# Reading an HPt Domain Surface Through Binder Mutations

The target, an HPt domain-containing protein from Tessaracoccus: MSTVPVLDARVLGRLGDDLGDPVLLCTFVDRYADLLQSRIARVEHALAAHDLEDWHDAALSLRTSSAMAGAAALAELVSELQETVEENPLADVAWLCNDKLSSAILELKVLAEETNARLRAFVEGVTERTSRGQSPWSPA
The starting binder, an 87-residue minibinder: SEAEEELEEALEELREAIEEANEEEDEERKKSKLQKAIDRLEKAIDESGANEKARRLIKFLKKLSTKKPEHFAFMLDLLEIIMDIIR

Predicted starting complex, target first:
């Protein structure tokens, strides 16, 4: 079983290479980090409201944005939640698994805090290395 | 202005195309819808005089749409960033 890191810096490095601009990379990372809590709140709200259409959109948004931002552990956790919800298509997942739902949402929130902390540190590192004329995505 | 109106229409068209592509099973139609909408947005950005960051993001969006069109939510994120840069 492979270990899924909280932040996969290789993904961010490739995104930075694709964008060709460390300012654009930092803008994306900062925006992802800024939106992360609201995306989790949308997931929580959709499940609490029994709104499966909004749940689908919210989960997809959170999972795919996390994957592209290098938030691999968070993306995996959302995938696991999606499987749980989809395995019970005839049941009200929010009602059926209220303790499990609360636990999963708490787990998402905890992981999101760690993810944001690492993303902010990554941005600080890129900014610092760029101001020194060094490679933006290489660790010091 | 007319350029700003065209830009808003292109942004809305791309959002709709991304959402429709998420539901589309035909891979050729999915890619065609996305590419057409992205091309319109690129043209509108060029005509509006939008900054270089928006152009780089749209270039990346074009690349993503051809390789991994199933990343629809991430494409919506890029669109939001483009909107924030332009505004």
């Amino acid at each position: 079983m492979s270990t899924v890191p909280v932040l996969d810096a290789r993904v961010l490095g490739r995104l930075g290479d694709d964008l060709g601009d460390p300012v654009l990379l930092c803008t994306f990372v900062d925006r992802y980090a800024d939106l992360l809590q609201s995306r989790i709140a949308r997931v929580e709200h959709a499940l609490a409201a029994h709104d499966l259409e909004d749940w689908h959109d919210a989960a997809l948004s959170l999972r795919t944005s996390s994957a592209m931002a290098g938030a691999a552990a968070l993306a995996e956790l959302v995938s696991e939640l999606q499987e749980t919800v989809e395995e019970n298509p005839l049941a009200d997942v929010a009602w059926l698994c209220n303790d499990k739902l609360s636990s999963a949402i708490l787990e998402l929130k905890v992981l999101a805090e760690e993810t944001n902390a690492r993303l902010r540190a990554f941005v600080e590192g890129v900014t610092e290395r760029t101001s020194r004329g060094q490679s933006p995505w290489s660790p010091a | 202005s007319e350029a700003e109106e065209e830009l808003e229409e292109a942004l809305e068209e791309l959002r709709e195309a991304i959402e429709e592509a998420n539901e589309e099973e035909d891979e050729e139609r999915k890619k065609s819808k996305l590419q057409k909408a992205i091309d319109r947005l690129e043209k509108a950005i060029d005509e509006s005089g939008a900054n270089e960051k928006a152009r780089r993001l749209i270039k990346f969006l074009k690349k993503l749409s051809t390789k991994k069109p199933e990343h629809f939510a991430f494409m919506l994120d890029l669109l939001e960033i483009i909107m924030d840069i332009i505004r």

HPt domains are best known for relaying phosphoryl groups in signalling pathways. The site used here is mostly helical, with a short loop at Gly20 and Asp21. It mixes greasy residues (Leu15, Leu19, Val23, Leu24, Phe28, Met68) with acids (Asp18, Asp21) and arginines (Arg31, Arg39).

The starting binder meets it with two helices. On helix 3, Lys53, Arg56, Leu57, Phe60 and Lys63 face the target's Leu15 to Leu24 stretch, and Phe60 also reaches Met68. On helix 4, Ala73, Phe74, Asp77, Ile81 and Asp84 face Phe28, Arg31, Arg39, Leu60, Ser61 and Met68. His71, in the loop between these helices, also touches Met68.

Every structure and every change in binding below comes from a computer model that scores predicted interfaces, not from an experiment. Each variant is compared with the incumbent, the best design so far, which at first is the starting binder.

## Alanine 73 to histidine, phenylalanine 74 to tyrosine

Binder Ala73 sits against the target's Leu60 and Ser61, and Phe74 against Phe28 and Met68. What happens when both side chains, at the start of helix 4, become larger or more polar?

Result: the modelled interface is essentially unchanged, and the incumbent stays. His73 keeps its neighbours and adds a hydrogen bond to the target's Asp57, while Tyr74 keeps Met68 but loses Phe28. Gains and losses may offset each other.

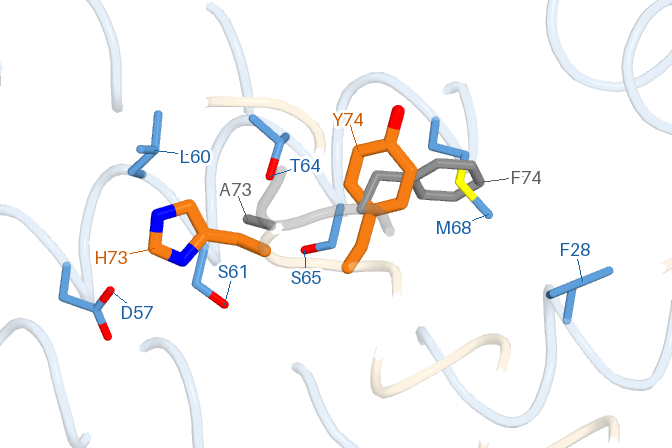
Close-up of alanine 73 to histidine and phenylalanine 74 to tyrosine, with the old side chains gray, the new ones orange, and target residues including Asp57, Leu60, Ser61 and Met68 blue. Each close-up shows one of several predicted models, with close polar atoms joined by dashes; a bond that most other predictions lack is treated as absent in the text.

## Leucine 64 to alanine, aspartate 77 to asparagine

Binder Leu64, on helix 3, only grazes the target's Met68. Asp77, on helix 4, forms a salt bridge with Arg39. How does the pair of mutations fare?

Result: the modelled interface deteriorates, so the incumbent stays. The model gives no dependable placement for either new side chain. Asparagine has no charge to offer Arg39, which may contribute, but this variant cannot separate the two mutations.

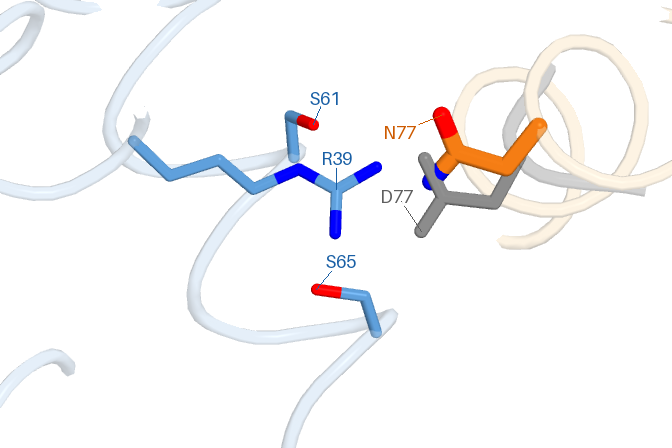
Close-up of aspartate 77 to asparagine, with the target's Arg39, Ser61 and Ser65.

## Arginine 56 to phenylalanine, alanine 73 to valine, aspartate 77 to glutamate

Binder Arg56 hydrogen-bonds to the backbone of the target's Leu19 and lies along Leu24. Ala73 touches Leu60 and Ser61, and Asp77 pairs with Arg39. What do three simultaneous mutations do?

Result: again the modelled interface deteriorates, and nothing is carried forward. The new contacts cannot be read reliably. Phenylalanine cannot replace arginine's charge or hydrogen bond, a plausible part of the loss, though no single mutation can be blamed.

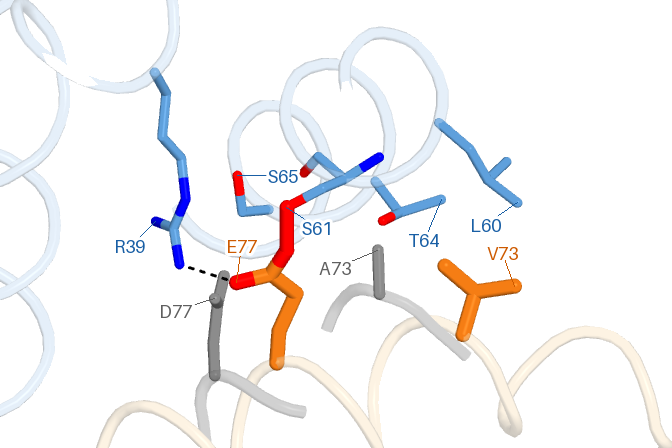
Close-up of aspartate 77 to glutamate and alanine 73 to valine, with target residues including Arg39, Leu60 and Ser61.

## Phenylalanine 60 to isoleucine

Binder Phe60, on helix 3, nestles among the target's Leu15, Asp18 and Met68. Can a branched aliphatic side chain take the place of the ring?

Result: a deterioration in the modelled interface, with the incumbent kept. Isoleucine's position is too uncertain for its contacts to be compared. It is still greasy but smaller and not aromatic, so it probably fills this spot less well.

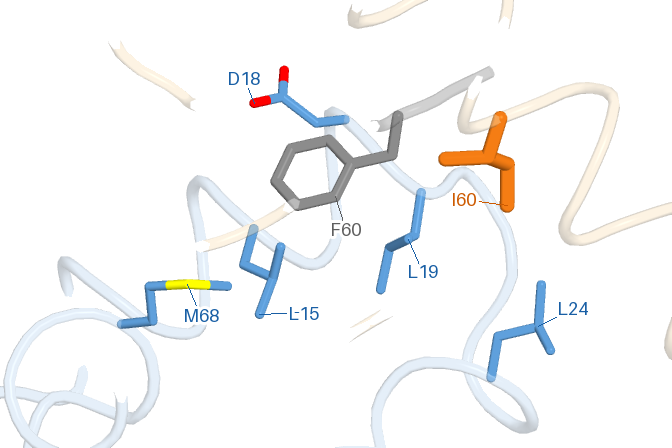
Close-up of phenylalanine 60 to isoleucine, with the target's Leu15, Asp18, Leu19, Leu24 and Met68.

## Leucine 57 to aspartate, phenylalanine 74 to leucine, leucine 78 to phenylalanine

Binder Leu57 rests on the target's Leu24, Phe74 covers Phe28 and Met68, and Leu78 lightly brushes Phe28. What follows when one greasy residue becomes acidic and two others change shape?

Result: the modelled interface deteriorates, and the incumbent is retained. No new contact is predicted with assurance. Setting a charged aspartate near Leu24 is a likely handicap, but the three mutations remain entangled.

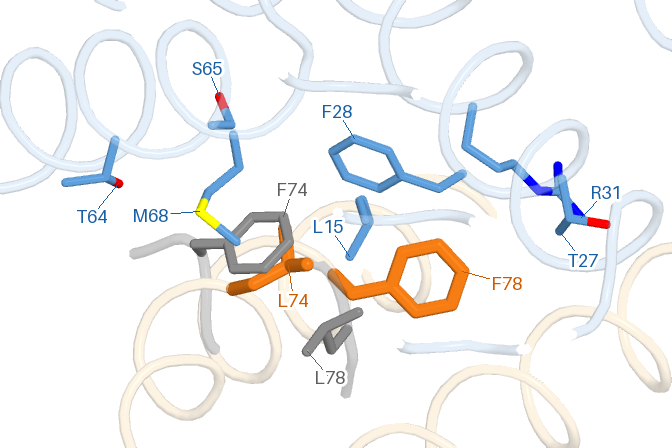
Close-up of phenylalanine 74 to leucine and leucine 78 to phenylalanine, with target residues including Phe28 and Met68.

## Lysine 53 to arginine

Binder Lys53, on helix 3, lies over the target's Val23 and Leu24. Both lysine and arginine are long and positively charged. Does the swap matter?

Result: the modelled interface improves, and Arg53 joins the incumbent. It keeps Val23 and Leu24 while adding contact and a salt bridge with the target's Asp21. That extra charge pairing is the probable reason.

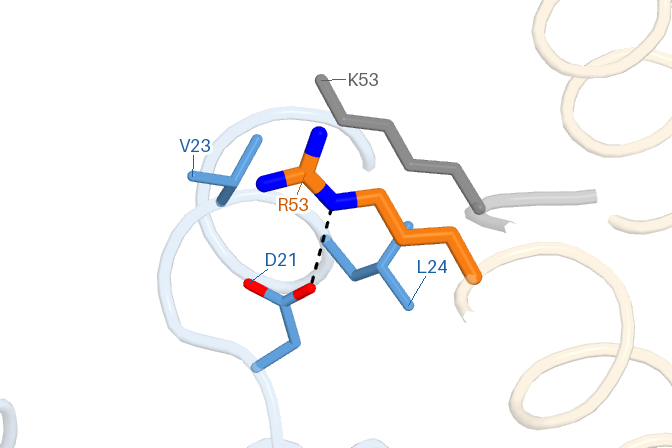
Close-up of lysine 53 to arginine, with the target's Asp21, Val23 and Leu24.

## Arginine 56 to lysine

In the new incumbent, binder Arg56 hydrogen-bonds to the backbone of the target's Gly20 and leans on Leu24. What does the opposite exchange, arginine for lysine, do here?

Result: there is an improvement in the modelled interface, and Lys56 is carried forward. It still leans on Leu24, but trades the backbone hydrogen bond for a salt bridge with Asp21. The acid now has two positive partners, which may explain the gain.

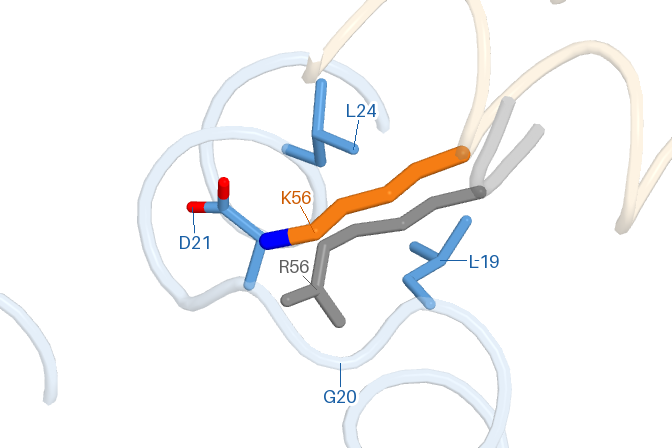
Close-up of arginine 56 to lysine, with the target's Leu19, Gly20, Asp21 and Leu24.

## Phenylalanine 60 to tyrosine, histidine 71 to leucine, phenylalanine 72 to serine

Binder Phe60 now touches the target's Leu15, Asp18 and Leu19. His71, in the loop, lies against Thr64 and Met68, while Phe72 has no lasting contact with the target. What is the combined effect?

Result: the modelled interface improves, and all three mutations enter the incumbent. Yet Tyr60 has the same neighbours as before, Leu71 touches its own more lightly, and Ser72 makes no lasting contact. The contacts do not explain the gain, and its source among the three is unknown.

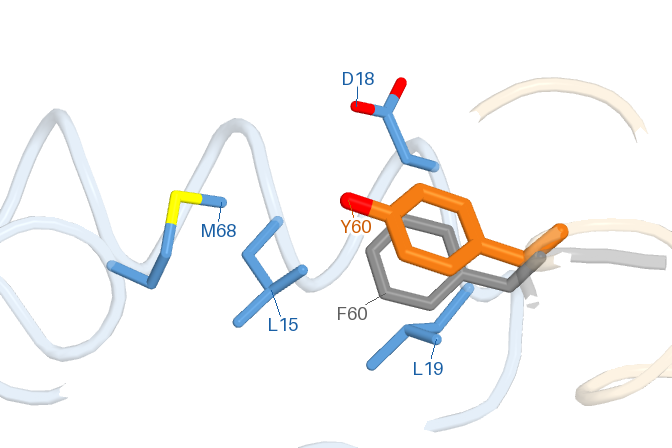
Close-up of phenylalanine 60 to tyrosine, with the target's Leu15, Asp18, Leu19 and Met68.

## Arginine 53 to tyrosine

Binder Arg53 pairs with the target's Asp21 and covers Val23 and Leu24. Tyrosine is also large, but uncharged. Is bulk sufficient?

Result: the modelled interface deteriorates, leaving the incumbent in place. Tyr53 still touches Asp21, Val23 and Leu24, but the salt bridge is gone. The missing charge is the likeliest cause.

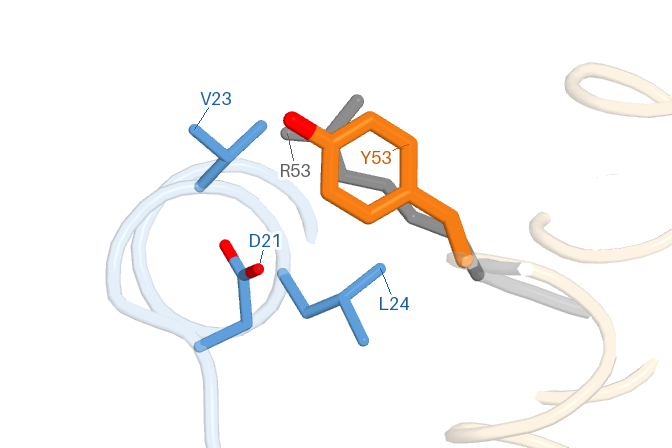
Close-up of arginine 53 to tyrosine, with the target's Asp21, Val23 and Leu24.

## Aspartate 77 to asparagine

Binder Asp77 now forms salt bridges with both Arg31 and Arg39 of the target. This variant tests asparagine here without any companion mutation. What does removing the charge do?

Result: the modelled interface deteriorates sharply, and the incumbent stands. Asn77 manages only a hydrogen bond to Arg39. An uncharged side chain probably cannot make up for the two lost charge pairings.

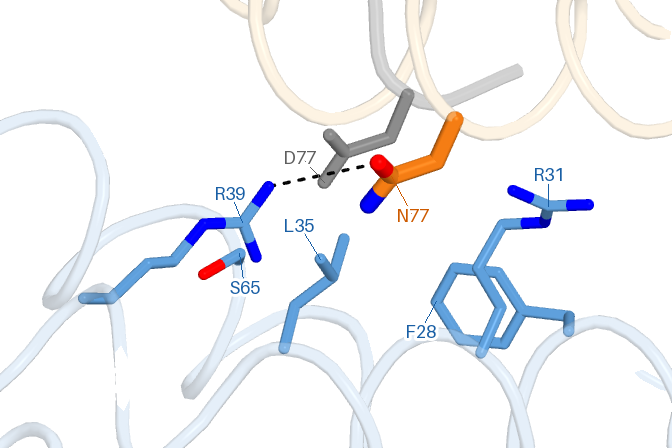
Close-up of aspartate 77 to asparagine in the later incumbent, with target residues including Arg31 and Arg39.

## Leucine 57 to arginine

Binder Leu57 rests on the target's Leu24. Arginine has done well nearby, at position 53. How does it do here?

Result: a large deterioration in the modelled interface, so Leu57 stays. The model does not settle on a trustworthy position for Arg57. A charged side chain probably suits this greasy contact poorly.

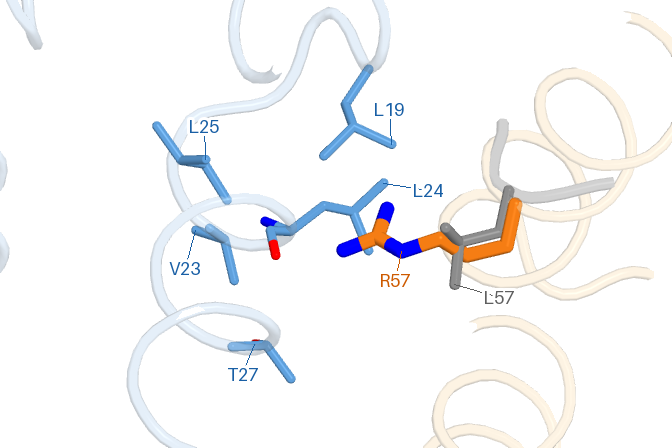
Close-up of leucine 57 to arginine, the variant laid onto the earlier design's pose, with target residues including Val23 and Leu24.

## Aspartate 77 to tyrosine

Binder Asp77 is tried once more, with its salt bridges to the target's Arg31 and Arg39 at stake. Can a large aromatic side chain replace the acid?

Result: the modelled interface becomes much worse, and the incumbent is kept. Tyr77 gains plenty: it touches Phe28, Arg31, Tyr32, Leu35 and Arg39, and hydrogen-bonds to the backbone of Phe28 and Tyr32. Binder Phe74 also reaches Ser65. More contact does not seem to repay the lost negative charge.

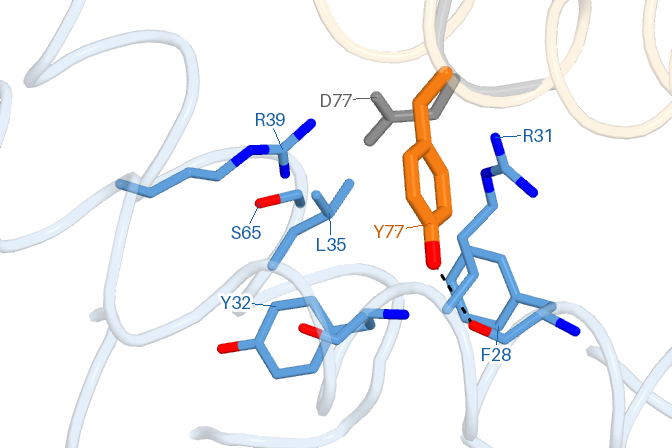
Close-up of aspartate 77 to tyrosine, with target residues including Phe28, Arg31, Tyr32 and Arg39.

## Alanine 3 to lysine

Binder Ala3, on helix 1, has no lasting contact with the target. What does a positive charge do there?

Result: the modelled interface stays about level, and the mutation is not adopted. Lys3 makes no lasting contact either, which fits the lack of effect.

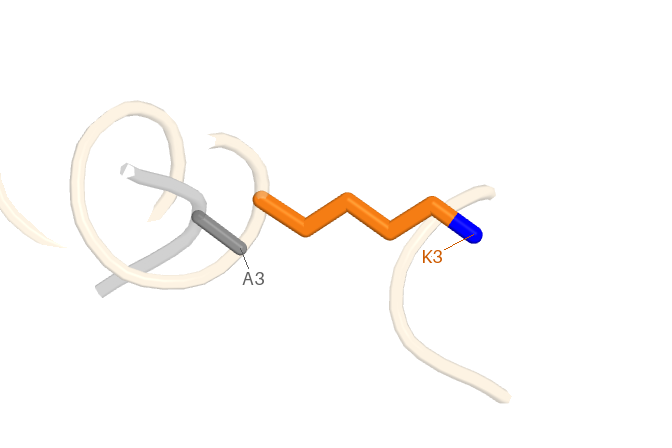
Close-up of alanine 3 to lysine, with no target residue near enough to be drawn.

## Arginine 53 to glutamate, tyrosine 60 to phenylalanine

Binder Arg53 holds the target's Asp21, Val23 and Leu24, while Tyr60 touches Leu15, Asp18 and Leu19. One mutation reverses a charge and the other removes a hydroxyl. What is the joint outcome?

Result: the modelled interface deteriorates by a wide margin, and neither mutation is kept. Glu53 retains only Leu24, Phe60 keeps all of tyrosine's neighbours, and Lys56 now also lies against Asp21. Glutamate would be expected to repel Asp21, though the pair was not tested separately.

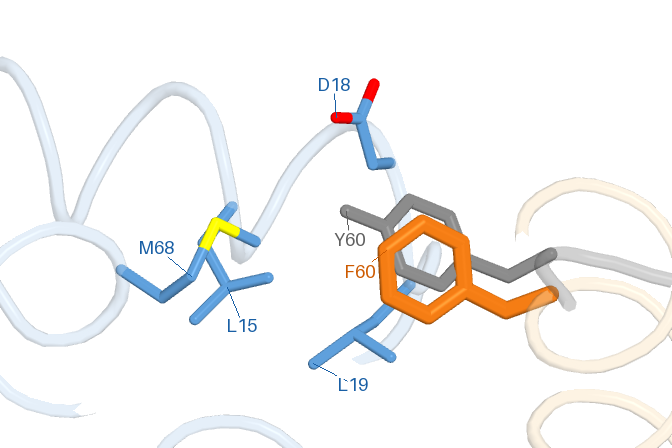
Close-up of tyrosine 60 to phenylalanine, with the target's Leu15, Asp18, Leu19 and Met68.

## Glutamate 80 to glycine, isoleucine 81 to valine

On helix 4, binder Glu80 lies against the target's Arg31, and Ile81 covers Thr27, Phe28 and Arg31. Both mutations trim the side chain. What does the interface do?

Result: the modelled interface improves, and Gly80 and Val81 are carried forward. Gly80 hardly meets Arg31, but Val81 keeps all three neighbours. Elsewhere, Asp77 gains contact with Phe28 and a hydrogen bond to Ser65, Ile85 reaches Leu24, and Tyr60 loses Leu15. These shifts may help, but the credit cannot be divided between the two mutations.

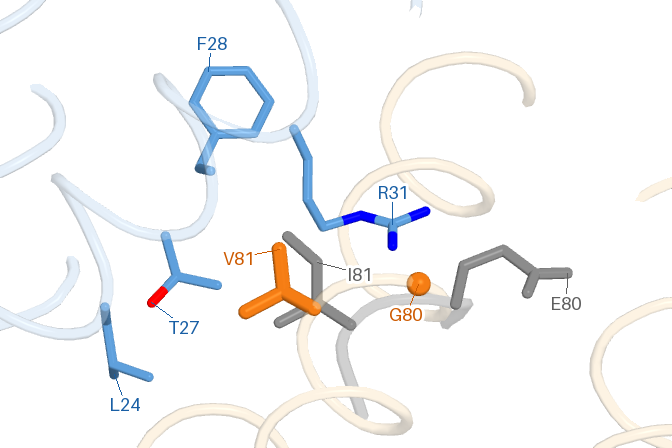
Close-up of isoleucine 81 to valine and glutamate 80 to glycine, with the target's Leu24, Thr27, Phe28 and Arg31.

## Leucine 64 to lysine

Binder Leu64 has no lasting contact with the target in this incumbent. Does a charge at this position go unnoticed?

Result: the modelled interface deteriorates greatly, and Leu64 remains. Lys64 makes no lasting contact either. Tyr60 regains Leu15 and Leu78 meets Phe28, but Ala73 loses Thr64 and Asp77 loses its hydrogen bond to Ser65. These mixed shifts do not clearly explain so large a drop.

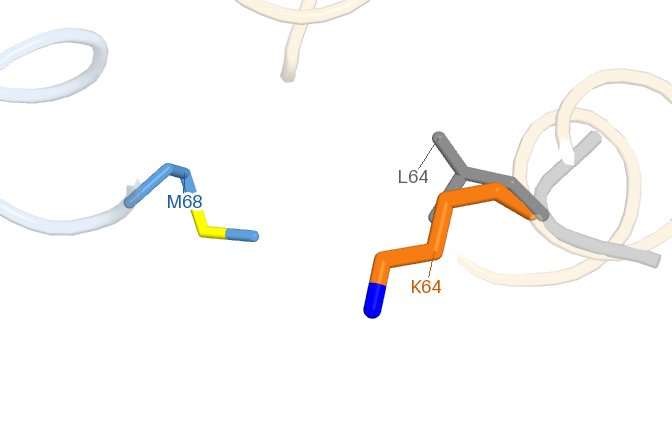
Close-up of leucine 64 to lysine, with the target's Met68.

## Arginine 53 to threonine

Binder Arg53 still pairs with the target's Asp21 and covers Val23 and Leu24. What if the side chain is short and uncharged?

Result: a severe deterioration in the modelled interface, and Arg53 stays. Thr53 touches only Leu24. Lys56 now lies against Asp21 and Tyr60 regains Leu15, while Ala73 loses Ser61 and Asp77 loses its hydrogen bond to Ser65. Threonine is probably too short, and lacks the charge, to replace arginine.

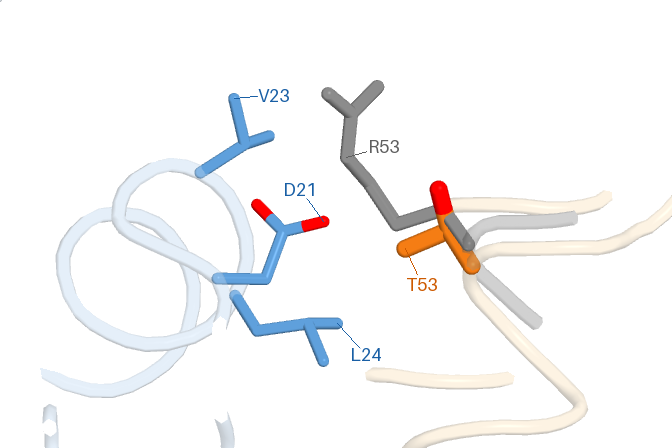
Close-up of arginine 53 to threonine, with the target's Asp21, Val23 and Leu24.

## Lysine 56 to serine, tyrosine 60 to alanine, aspartate 77 to glutamate

Binder Lys56 pairs with the target's Asp21, and Tyr60 touches Asp18 and Leu19. Asp77 pairs with Arg39, hydrogen-bonds to Ser65 and meets Phe28. What happens when all three change?

Result: the modelled interface deteriorates heavily, and the incumbent survives. None of the new side chains is placed reliably. Losing both a positive charge and an aromatic ring probably hurts, but the shares are unknown.

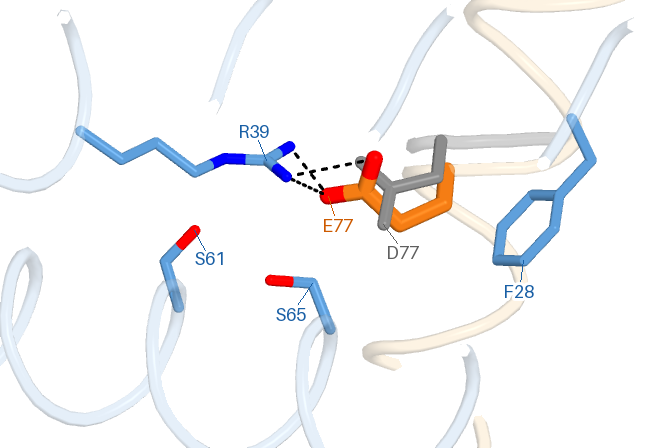
Close-up of aspartate 77 to glutamate, with the target's Phe28, Arg39, Ser61 and Ser65.

## The overall best design

The best design is the incumbent that gained Gly80 and Val81. It also carries Arg53, Lys56, Tyr60, Leu71 and Ser72, and its modelled interface is far better than the starting binder's.

The final binder: SEAEEELEEALEELREAIEEANEEEDEERKKSKLQKAIDRLEKAIDESGANERARKLIKYLKKLSTKKPELSAFMLDLLGVIMDIIR

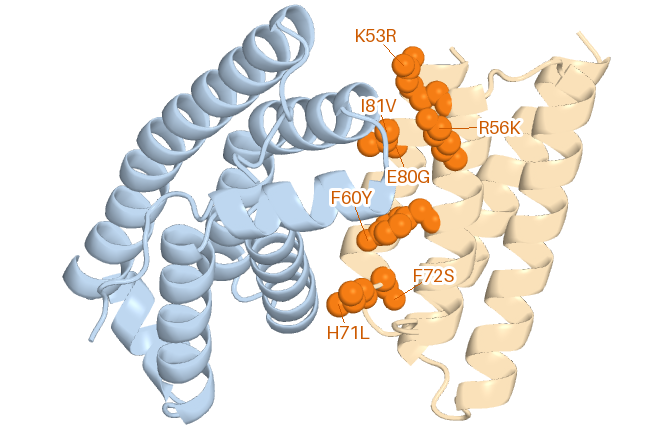
The whole final complex, with the target pale blue, the binder pale orange, and side chains that differ from the start shown as orange spheres.

## What this target wants from a binder

The predictions favor positive charge facing the target's Asp21. At position 53, arginine beats lysine, tyrosine and threonine, and glutamate fails in a pair. At 56, lysine beats arginine; phenylalanine and serine appear only in losing combinations.

Between these charges, position 57 favors leucine against Leu24. Arginine there is costly, and aspartate loses in company. Position 60 favors an aromatic ring: isoleucine loses alone and alanine in a group, while the choice between tyrosine and phenylalanine is unresolved.

On helix 4, position 77 favors aspartate, facing the target's arginines. Asparagine and tyrosine each lose heavily alone; glutamate has been tried only in losing groups, so it remains uncertain. Near Phe28, valine at 81 works alongside glycine at 80. Asp84, paired with Arg31, and Ile85, against Leu24, were never varied.

The predictions advise against an acid near Asp21, a charge at position 57, and neglect of residues outside the contact area: lysine at 64 is costly without touching the target. They also caution against counting contacts alone, since tyrosine at 77 gains many and still loses.